The target is a putative RsbS from Vibrio, a negative regulator of sigma-B: MESAITINSLDSTLIASIQVDLTNNVLLGFQQQLLEQIHKRSVDGVLLDLSGVGTLDRTNFEHLRKIIDSVGVMGTTCVLVGLRPGLVCALVELNVNTDGLQTVTSLEQGIELINQRRAGGA

The starting design is a 69-residue minibinder: SEEAKRRLALILKIIGELKQMVKDLKGILEEYRAEGDTKESLRKQGKMSKFIKIYEGVVAHYQVIAANI

Here is the predicted structure of the unmutated complex.
Amino acid sequence: MESAITINSLDSTLIASIQVDLTNNVLLGFQQQLLEQIHKRSVDGVLLDLSGVGTLDRTNFEHLRKIIDSVGVMGTTCVLVGLRPGLVCALVELNVNTDGLQTVTSLEQGIELINQRRAGGA
Amino acid sequence: SEEAKRRLALILKIIGELKQMVKDLKGILEEYRAEGDTKESLRKQGKMSKFIKIYEGVVAHYQVIAANI
């Protein structure tokens, strides 16, 4: 992996930063790394930082959606970060399933959202 | 206190960023409306409105946080 995806931790939150446009190979590698990290330790949330993503097609979004859903099945909250208005527009035009996605505009917002859910016990 | 003031300033900055996102998406929604009432335009309008509602909900969440500081 040529640093296409960086996974860092802050307390019990994983922060996955995607620095290149999504391809199937990038997504397969990311899926393996992410699920392994969640399996190895107690993870309260995952912030998926998409601010570096410029393009997205239907196949790649559907793959990303399956990864997000897998994180949810493991009981972990996944929040999308940094969806630029152009990427939101692209998702609308692709007519893909966006129901139930949680999104914020910055990592600070995402960290606070995860901390609020943990502190509130909800 | 100085800590409460710093936290409030951060929350207000977050609210401002989210409101700008809502404004940008509403601009795109108006572009879809200008395309006319085709099936495709109405579909895009509906889906974009759902995204706008998501961000508006996040704004409301942070506004409650700010009010309680």
């Amino acid at each position: 992996m040529e640093s296409a995806i960086t996974i860092n931790s802050l307390d019990s939150t994983l922060i996955a930063s995607i620095q290149v446009d999504l391809t199937n190979n990038v997504l397969l590698g990311f899926q393996q790394q992410l699920l392994e990290q969640i399996h190895k330790r107690s993870v309260d949330g995952v912030l998926l930082d998409l601010s570096g993503v410029g393009t997205l097609d239907r196949t790649n979004f559907e793959h990303l959606r399956k990864i997000i859903d897998s994180v949810g099945v493991m009981g972990t909250t996944c929040v999308l970060v940094g969806l630029r208005p152009g990427l939101v527009c692209a998702l609308v035009e692709l007519n893909v399933n966006t129901d139930g996605l949680q999104t914020v505009t910055s990592l600070e917002q995402g960290i606070e959202l995860i901390n609020q859910r943990r502190a509130g016990g909800a | 206190s100085e800590e409460a003031k710093r936290r409030l300033a951060l929350i207000l900055k977050i609210i401002g960023e989210l409101k700008q996102m809502v404004k940008d998406l509403k601009g795109i929604l108006e572009e879809y409306r200008a395309e006319g009432d085709t099936k495709e335009s109405l579909r895009k309008q509906g889906k974009m409105s759902k995204f706008i509602k998501i961000y508006e909900g996040v704004v409301a969440h942070y506004q409650v946080i700010a009010a309680n500081i």

The site on the target includes a largely nonpolar helical patch (P85, V88, C89, L91, V92), a polar stretch of strand and loop (T103, T105, S106), and a helix bearing E108, Q109, E112 and Q116. The binder lays two helices across this surface. All structures here are computed, and each change in binding is judged from a model of the complex, with no laboratory measurement. Each candidate is made from the incumbent, the best design so far, and compared with it.

## Position 21

What happens when M21G removes a side chain from the binder's first helix?

Predicted affinity falls, and the starting design remains the incumbent. M21 rests against the target's P85 and T105. With glycine, the model cannot place the binder reliably, so there are no new contacts to read. Lost packing and glycine's tendency to loosen a helix are both plausible causes.

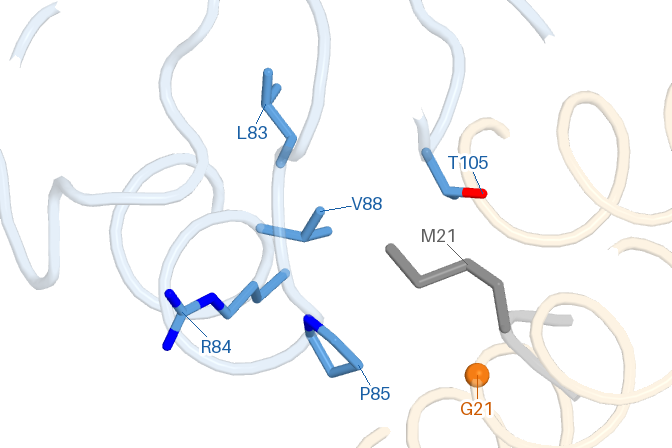
M21G, with the old side chain in gray, the new residue in orange and target residues L83, R84, P85, V88 and T105 in blue. The close-ups each come from a single predicted structure, whose polar contacts are dashed; only those that persist from model to model count as bonds in the text.

## Position 17

How does the binder respond to E17Q, which turns an acid into an amide?

Predicted affinity holds about level, and the mutation is not kept. E17 only grazes the target's T105, S106 and Q109, whereas Q17 hydrogen-bonds to Q109. Elsewhere, binder L18 gains contact with T105 and binder I65 leaves Q116. A new hydrogen bond need not bring a net gain.

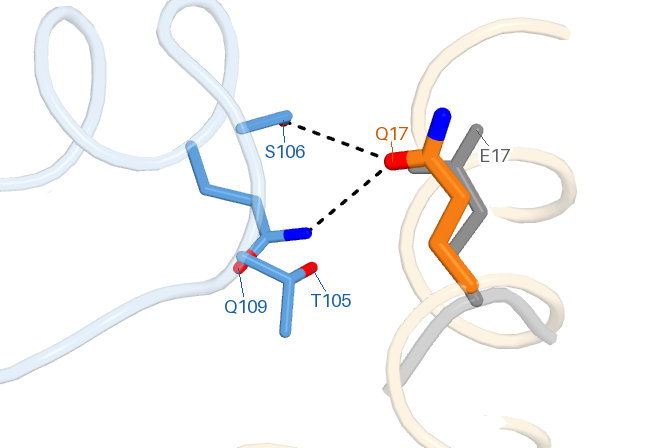
E17Q beside target residues T105, S106 and Q109.

## Position 47

What does K47A do in the second helix?

Predicted affinity rises, and this candidate becomes the incumbent. Alanine keeps the lysine's contact with target V92 but gives up its hydrogen bond to the V96 backbone. Binder K50 gains a salt bridge with target D99, and binder L18 and I54 settle against T105 and T103, while I65 leaves Q116. Removing a charge beside nonpolar V92 may let the helices seat better.

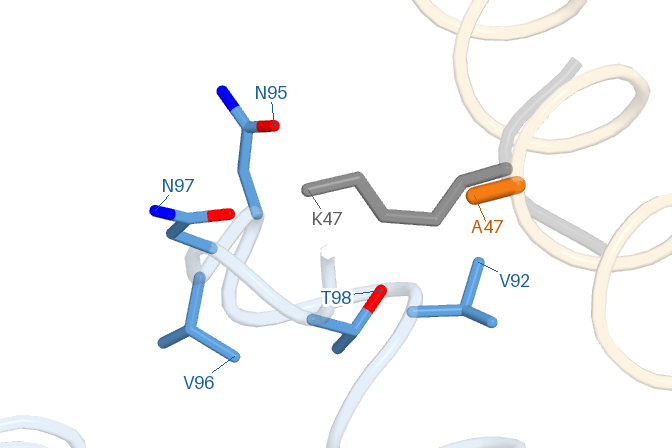
K47A among target residues V92, N95, V96, N97 and T98.

## Position 28

What follows from I28W, which puts tryptophan in the first helix?

Predicted affinity falls sharply, so I28 stays. Both side chains lie against the target's C89, and the contacts alone do not explain the loss. The broad indole ring may be too bulky for a good fit there.

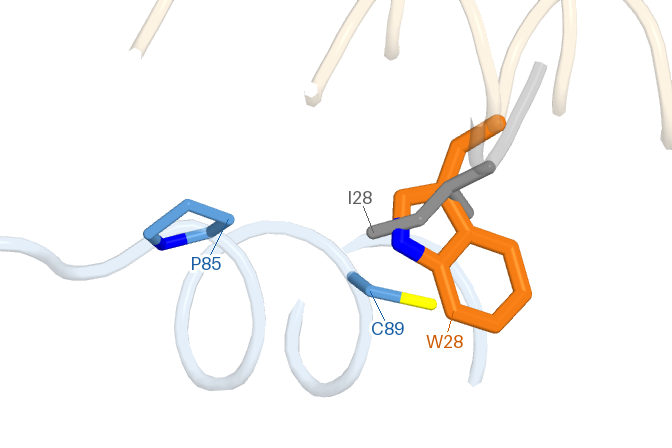
I28W with target residues P85 and C89.

## Position 25

How does L25F, an exchange of one hydrophobic residue for another, fare?

There is a large fall in predicted affinity, and the candidate is dropped. L25 sits against the target's P85 and V88, while phenylalanine leaves the binder's placement uncertain. A rigid ring probably cannot fit the space that leucine occupies.

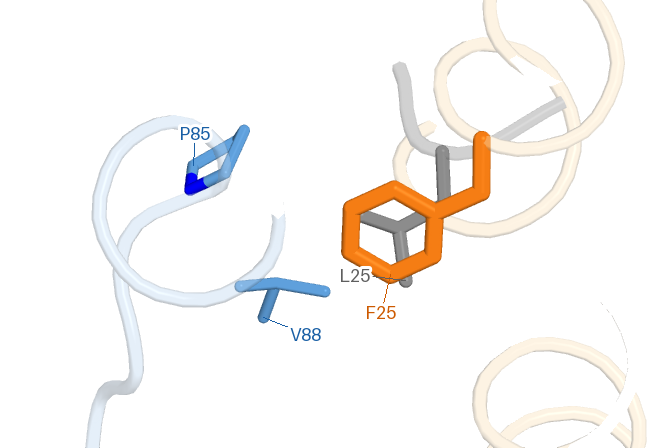
L25F with target residues P85 and V88.

## Positions 10 and 18

What if two leucines become polar in L10K/L18N?

Predicted affinity rises greatly, and both mutations join K47A in the incumbent. K10 lies against target E108 as leucine did. N18 replaces leucine's packing on target T105 with hydrogen bonds to T105 and Q109, and the binder's neighboring E17 now bonds to T105 and S106. Binder I54 and Y62 lose their packing on T103 and Q109.

An amide can both donate and accept hydrogen bonds, which seems well suited to this polar stretch. Because the mutations arrive together, however, neither can take the credit alone.

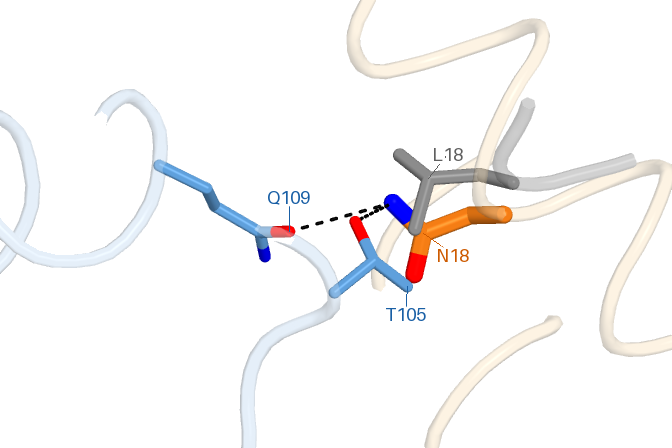
L18N with target residues T105 and Q109.

## Position 24

Does lengthening an acidic side chain with D24E matter?

Predicted affinity barely moves, and D24 is retained. Either residue rests against the target's P85. Proline offers the carboxylate no charged partner, so the extra reach apparently adds little.

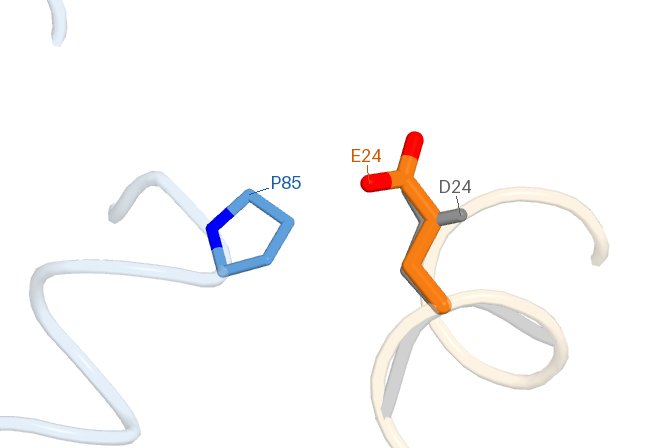
D24E beside target residue P85.

## Position 47 again

What happens when A47M puts a long side chain back at this position?

Predicted affinity is about the same, and the incumbent keeps alanine. Methionine contacts target V92 just as alanine does. Since a long, neutral residue is tolerated, the earlier gain from K47A more likely reflects losing the charge than losing the bulk.

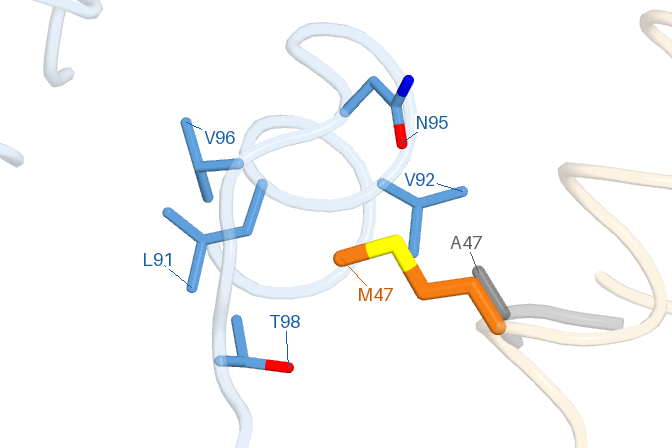
A47M among target residues L91, V92, N95, V96 and T98.

## Position 58

What does the extra carbon of V58I do?

It leaves predicted affinity essentially unchanged and is not carried forward. V58 only brushes the target's Q109, while I58 packs against it, as binder Y62 now does too. Binder K10 meanwhile loses contact with E108. The added packing around Q109 brings no overall advantage.

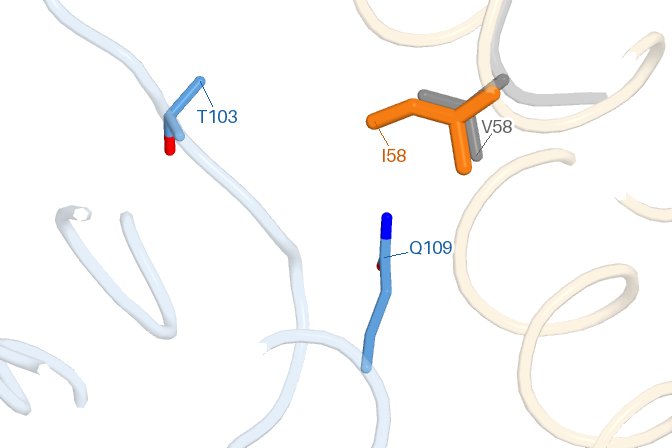
V58I with target residues T103 and Q109.

## Position 60

How does adding a negative charge with A60E affect the design?

Predicted affinity stays roughly where it was, as does the incumbent. Neither alanine nor glutamate makes a lasting contact with the target, so the new charge presumably sits in solvent.

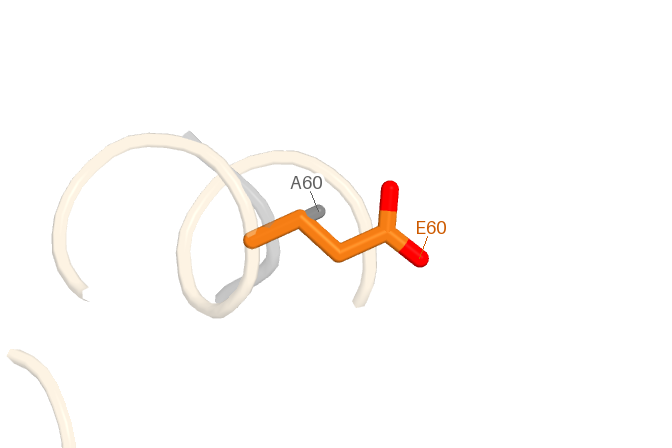
A60E, with no target residue near enough to be drawn.

## Position 58 again

What comes of shortening this side chain with V58A?

Predicted affinity rises, and V58A enters the incumbent. Alanine, like valine, makes only glancing contact with target Q109, and the differences appear elsewhere. Binder E17, I54 and Y62 gain packing on the target's T105, T103 and Q109, respectively. Valine and isoleucine both branch close to the backbone, whereas alanine is smaller and favors a helix, which may help these other residues settle onto the target.

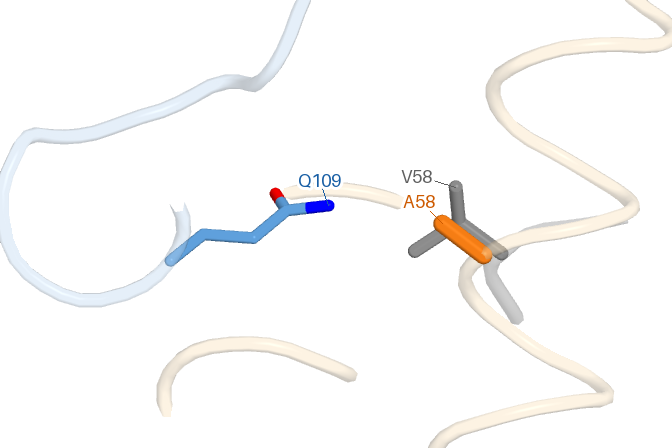
V58A beside target residue Q109.

## Positions 43 and 44

What is the effect of replacing two basic residues in R43Y/K44S?

Predicted affinity falls, and neither mutation is kept. R43 hydrogen-bonds to the target's V92 backbone and to N95, and also lies along N95, which Y43 scarcely reaches. K44 rests on V92, a contact that the short S44 almost loses. Long, flexible side chains seem to suit this edge of the site, though the loss cannot be divided between the two mutations.

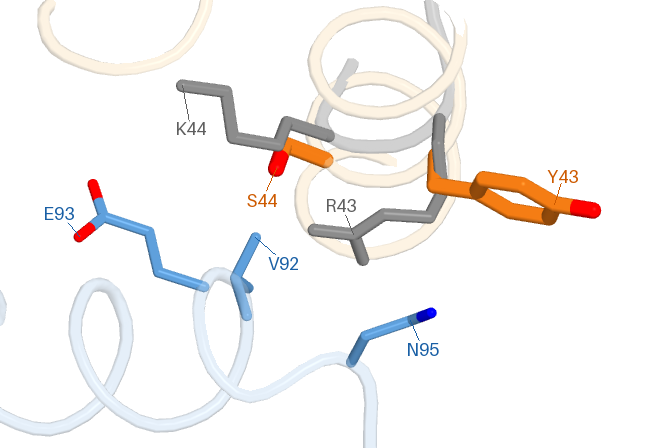
R43Y/K44S with target residues V92, E93 and N95.

## Positions 32 and 62

How does the binder fare when Y32R/Y62T replaces a tyrosine in each helix?

Predicted affinity falls steeply, and the incumbent stands. R32 trades the ring's packing on target V92 for a salt bridge with E93. Y62 lies on target Q109, but T62 has no stable contact. Binder K44 and M48 gain contacts with E93 and C89, while binder E17 and I28 lose packing on T105 and P85. The salt bridge apparently cannot make up for the lost packing, although either mutation could be the main cause.

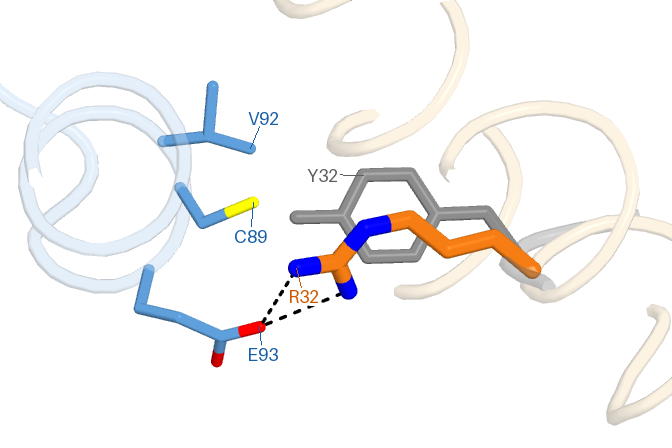
Y32R with target residues C89, V92 and E93.

## Position 11

What happens when I11N makes a nonpolar position polar?

Predicted affinity shows little change, and I11 remains. Isoleucine touches the target's E112, whereas asparagine finds no steady partner, and the salt bridge from binder R7 to E112 also disappears. These contacts at the end of the interface seem to contribute little.

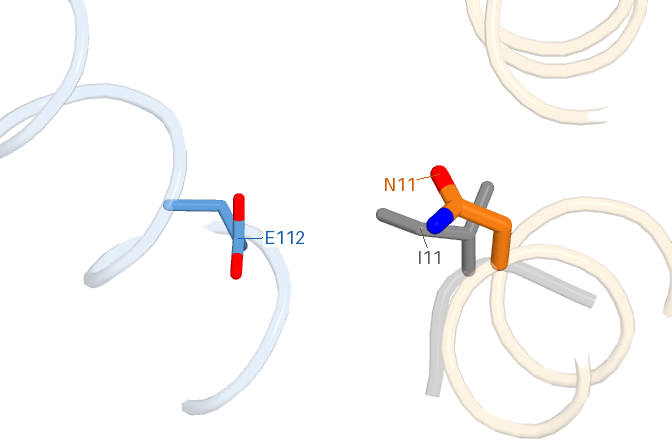
I11N beside target residue E112.

## Position 18 again

What does N18E, a longer and charged side chain, do here?

Predicted affinity falls, so asparagine stays. E18 packs against target T105 and Q109 and still hydrogen-bonds to Q109, but N18's bond to T105 is gone. Binder E17 also loses its bond and packing with T105, although M21 gains contact there. Glutamate's carboxylate cannot donate a hydrogen bond, and a second acid beside E17 may disturb the local network.

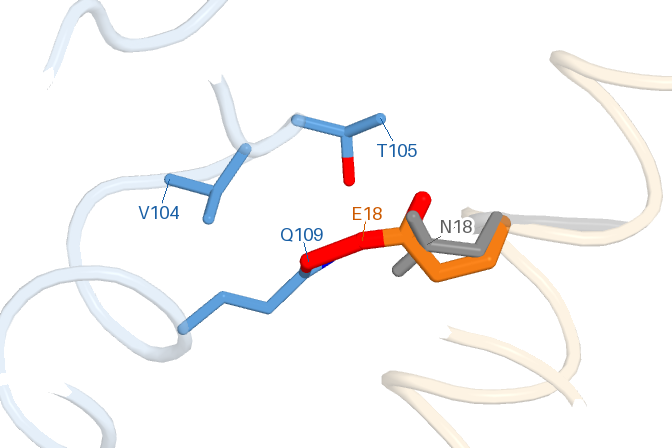
N18E with target residues V104, T105 and Q109.

## Position 62 alone

What follows when Y62D swaps the ring for a short acid?

The candidate is set aside, as predicted affinity falls. Tyrosine's packing on target Q109 is lost, and aspartate makes no lasting contact. Binder E17 also loses its hydrogen bond and packing with T105. Neither aspartate nor threonine engages the target from here, suggesting that the ring's reach matters. The nearby target E112 may also repel an acid.

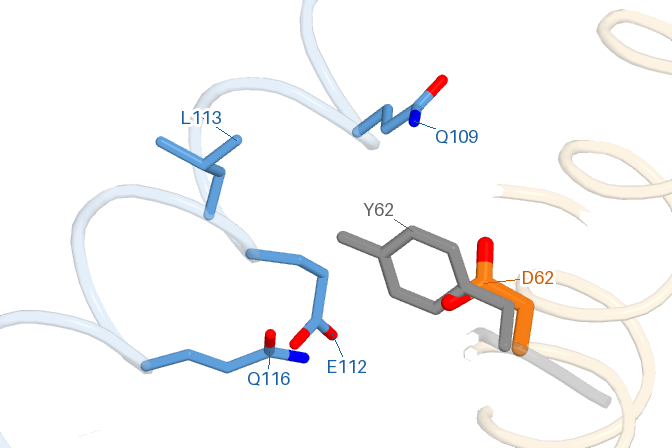
Y62D with target residues Q109, E112, L113 and Q116.

## A hydroxyl at position 18

How does N18T, which keeps the position small, neutral and polar, compare?

Predicted affinity falls a long way, and N18 is retained. Threonine touches target T105 but forms neither of asparagine's hydrogen bonds, to T105 or to Q109. Contacts change widely: binder Y55 bonds to the target's L83 backbone, Y62 bonds to S106 and A58 meets T105. In the first helix, R7 loses its salt bridge with E112, I14 its packing on Q109 and E17 its bond to T105. The binder appears to shift, which suggests that asparagine's geometry matters as well as its polarity.

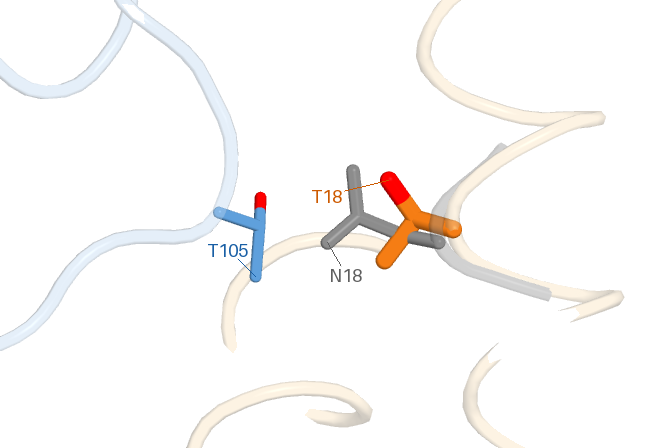
N18T near target residue T105, with the old binder laid onto the new pose.

## What this target wants

The best design of the series carries L10K/L18N/K47A/V58A, and its predicted affinity is far above that of the start. Its sequence is: SEEAKRRLAKILKIIGENKQMVKDLKGILEEYRAEGDTKESLRKQGAMSKFIKIYEGAVAHYQVIAANI

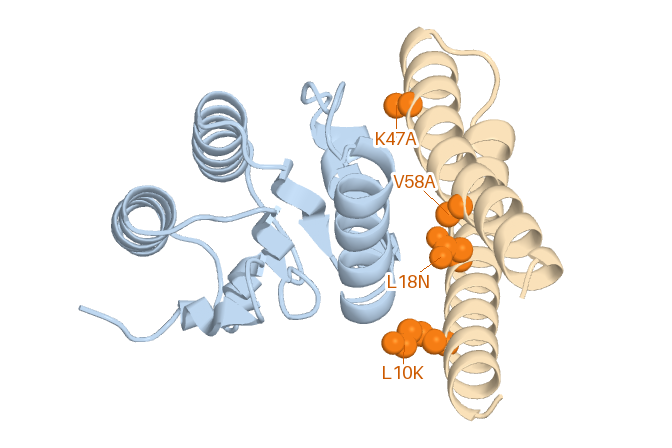
The whole final complex, with the target in pale blue, the binder in pale orange and the side chains that differ from the start as orange spheres.

Over the target's P85, V88 and C89, the predictions favor nonaromatic hydrophobic side chains: binder M21, L25 and I28. Glycine at 21 and aromatic rings at 25 or 28 are best avoided. Binder Y32, M48 and F51 cover V88 and V92, and I54 and Y55 meet T103, although none of these is varied alone.

At the target's T105, S106 and Q109, the predictions favor a hydrogen-bond network built on binder N18 and E17, with neither glutamate nor threonine standing in for the asparagine. They also favor alanine at 58 and the tyrosine ring at 62 over a short polar residue.

Near the target's V92 and N95, the preferred arrangement is a neutral residue at binder position 47, with the long R43/K44 pair left in place. Positions 11, 24 and 60 tolerate the mutations tried. Throughout, an added hydrogen bond or salt bridge is a poor guide to predicted affinity unless the contacts lost around it are weighed too.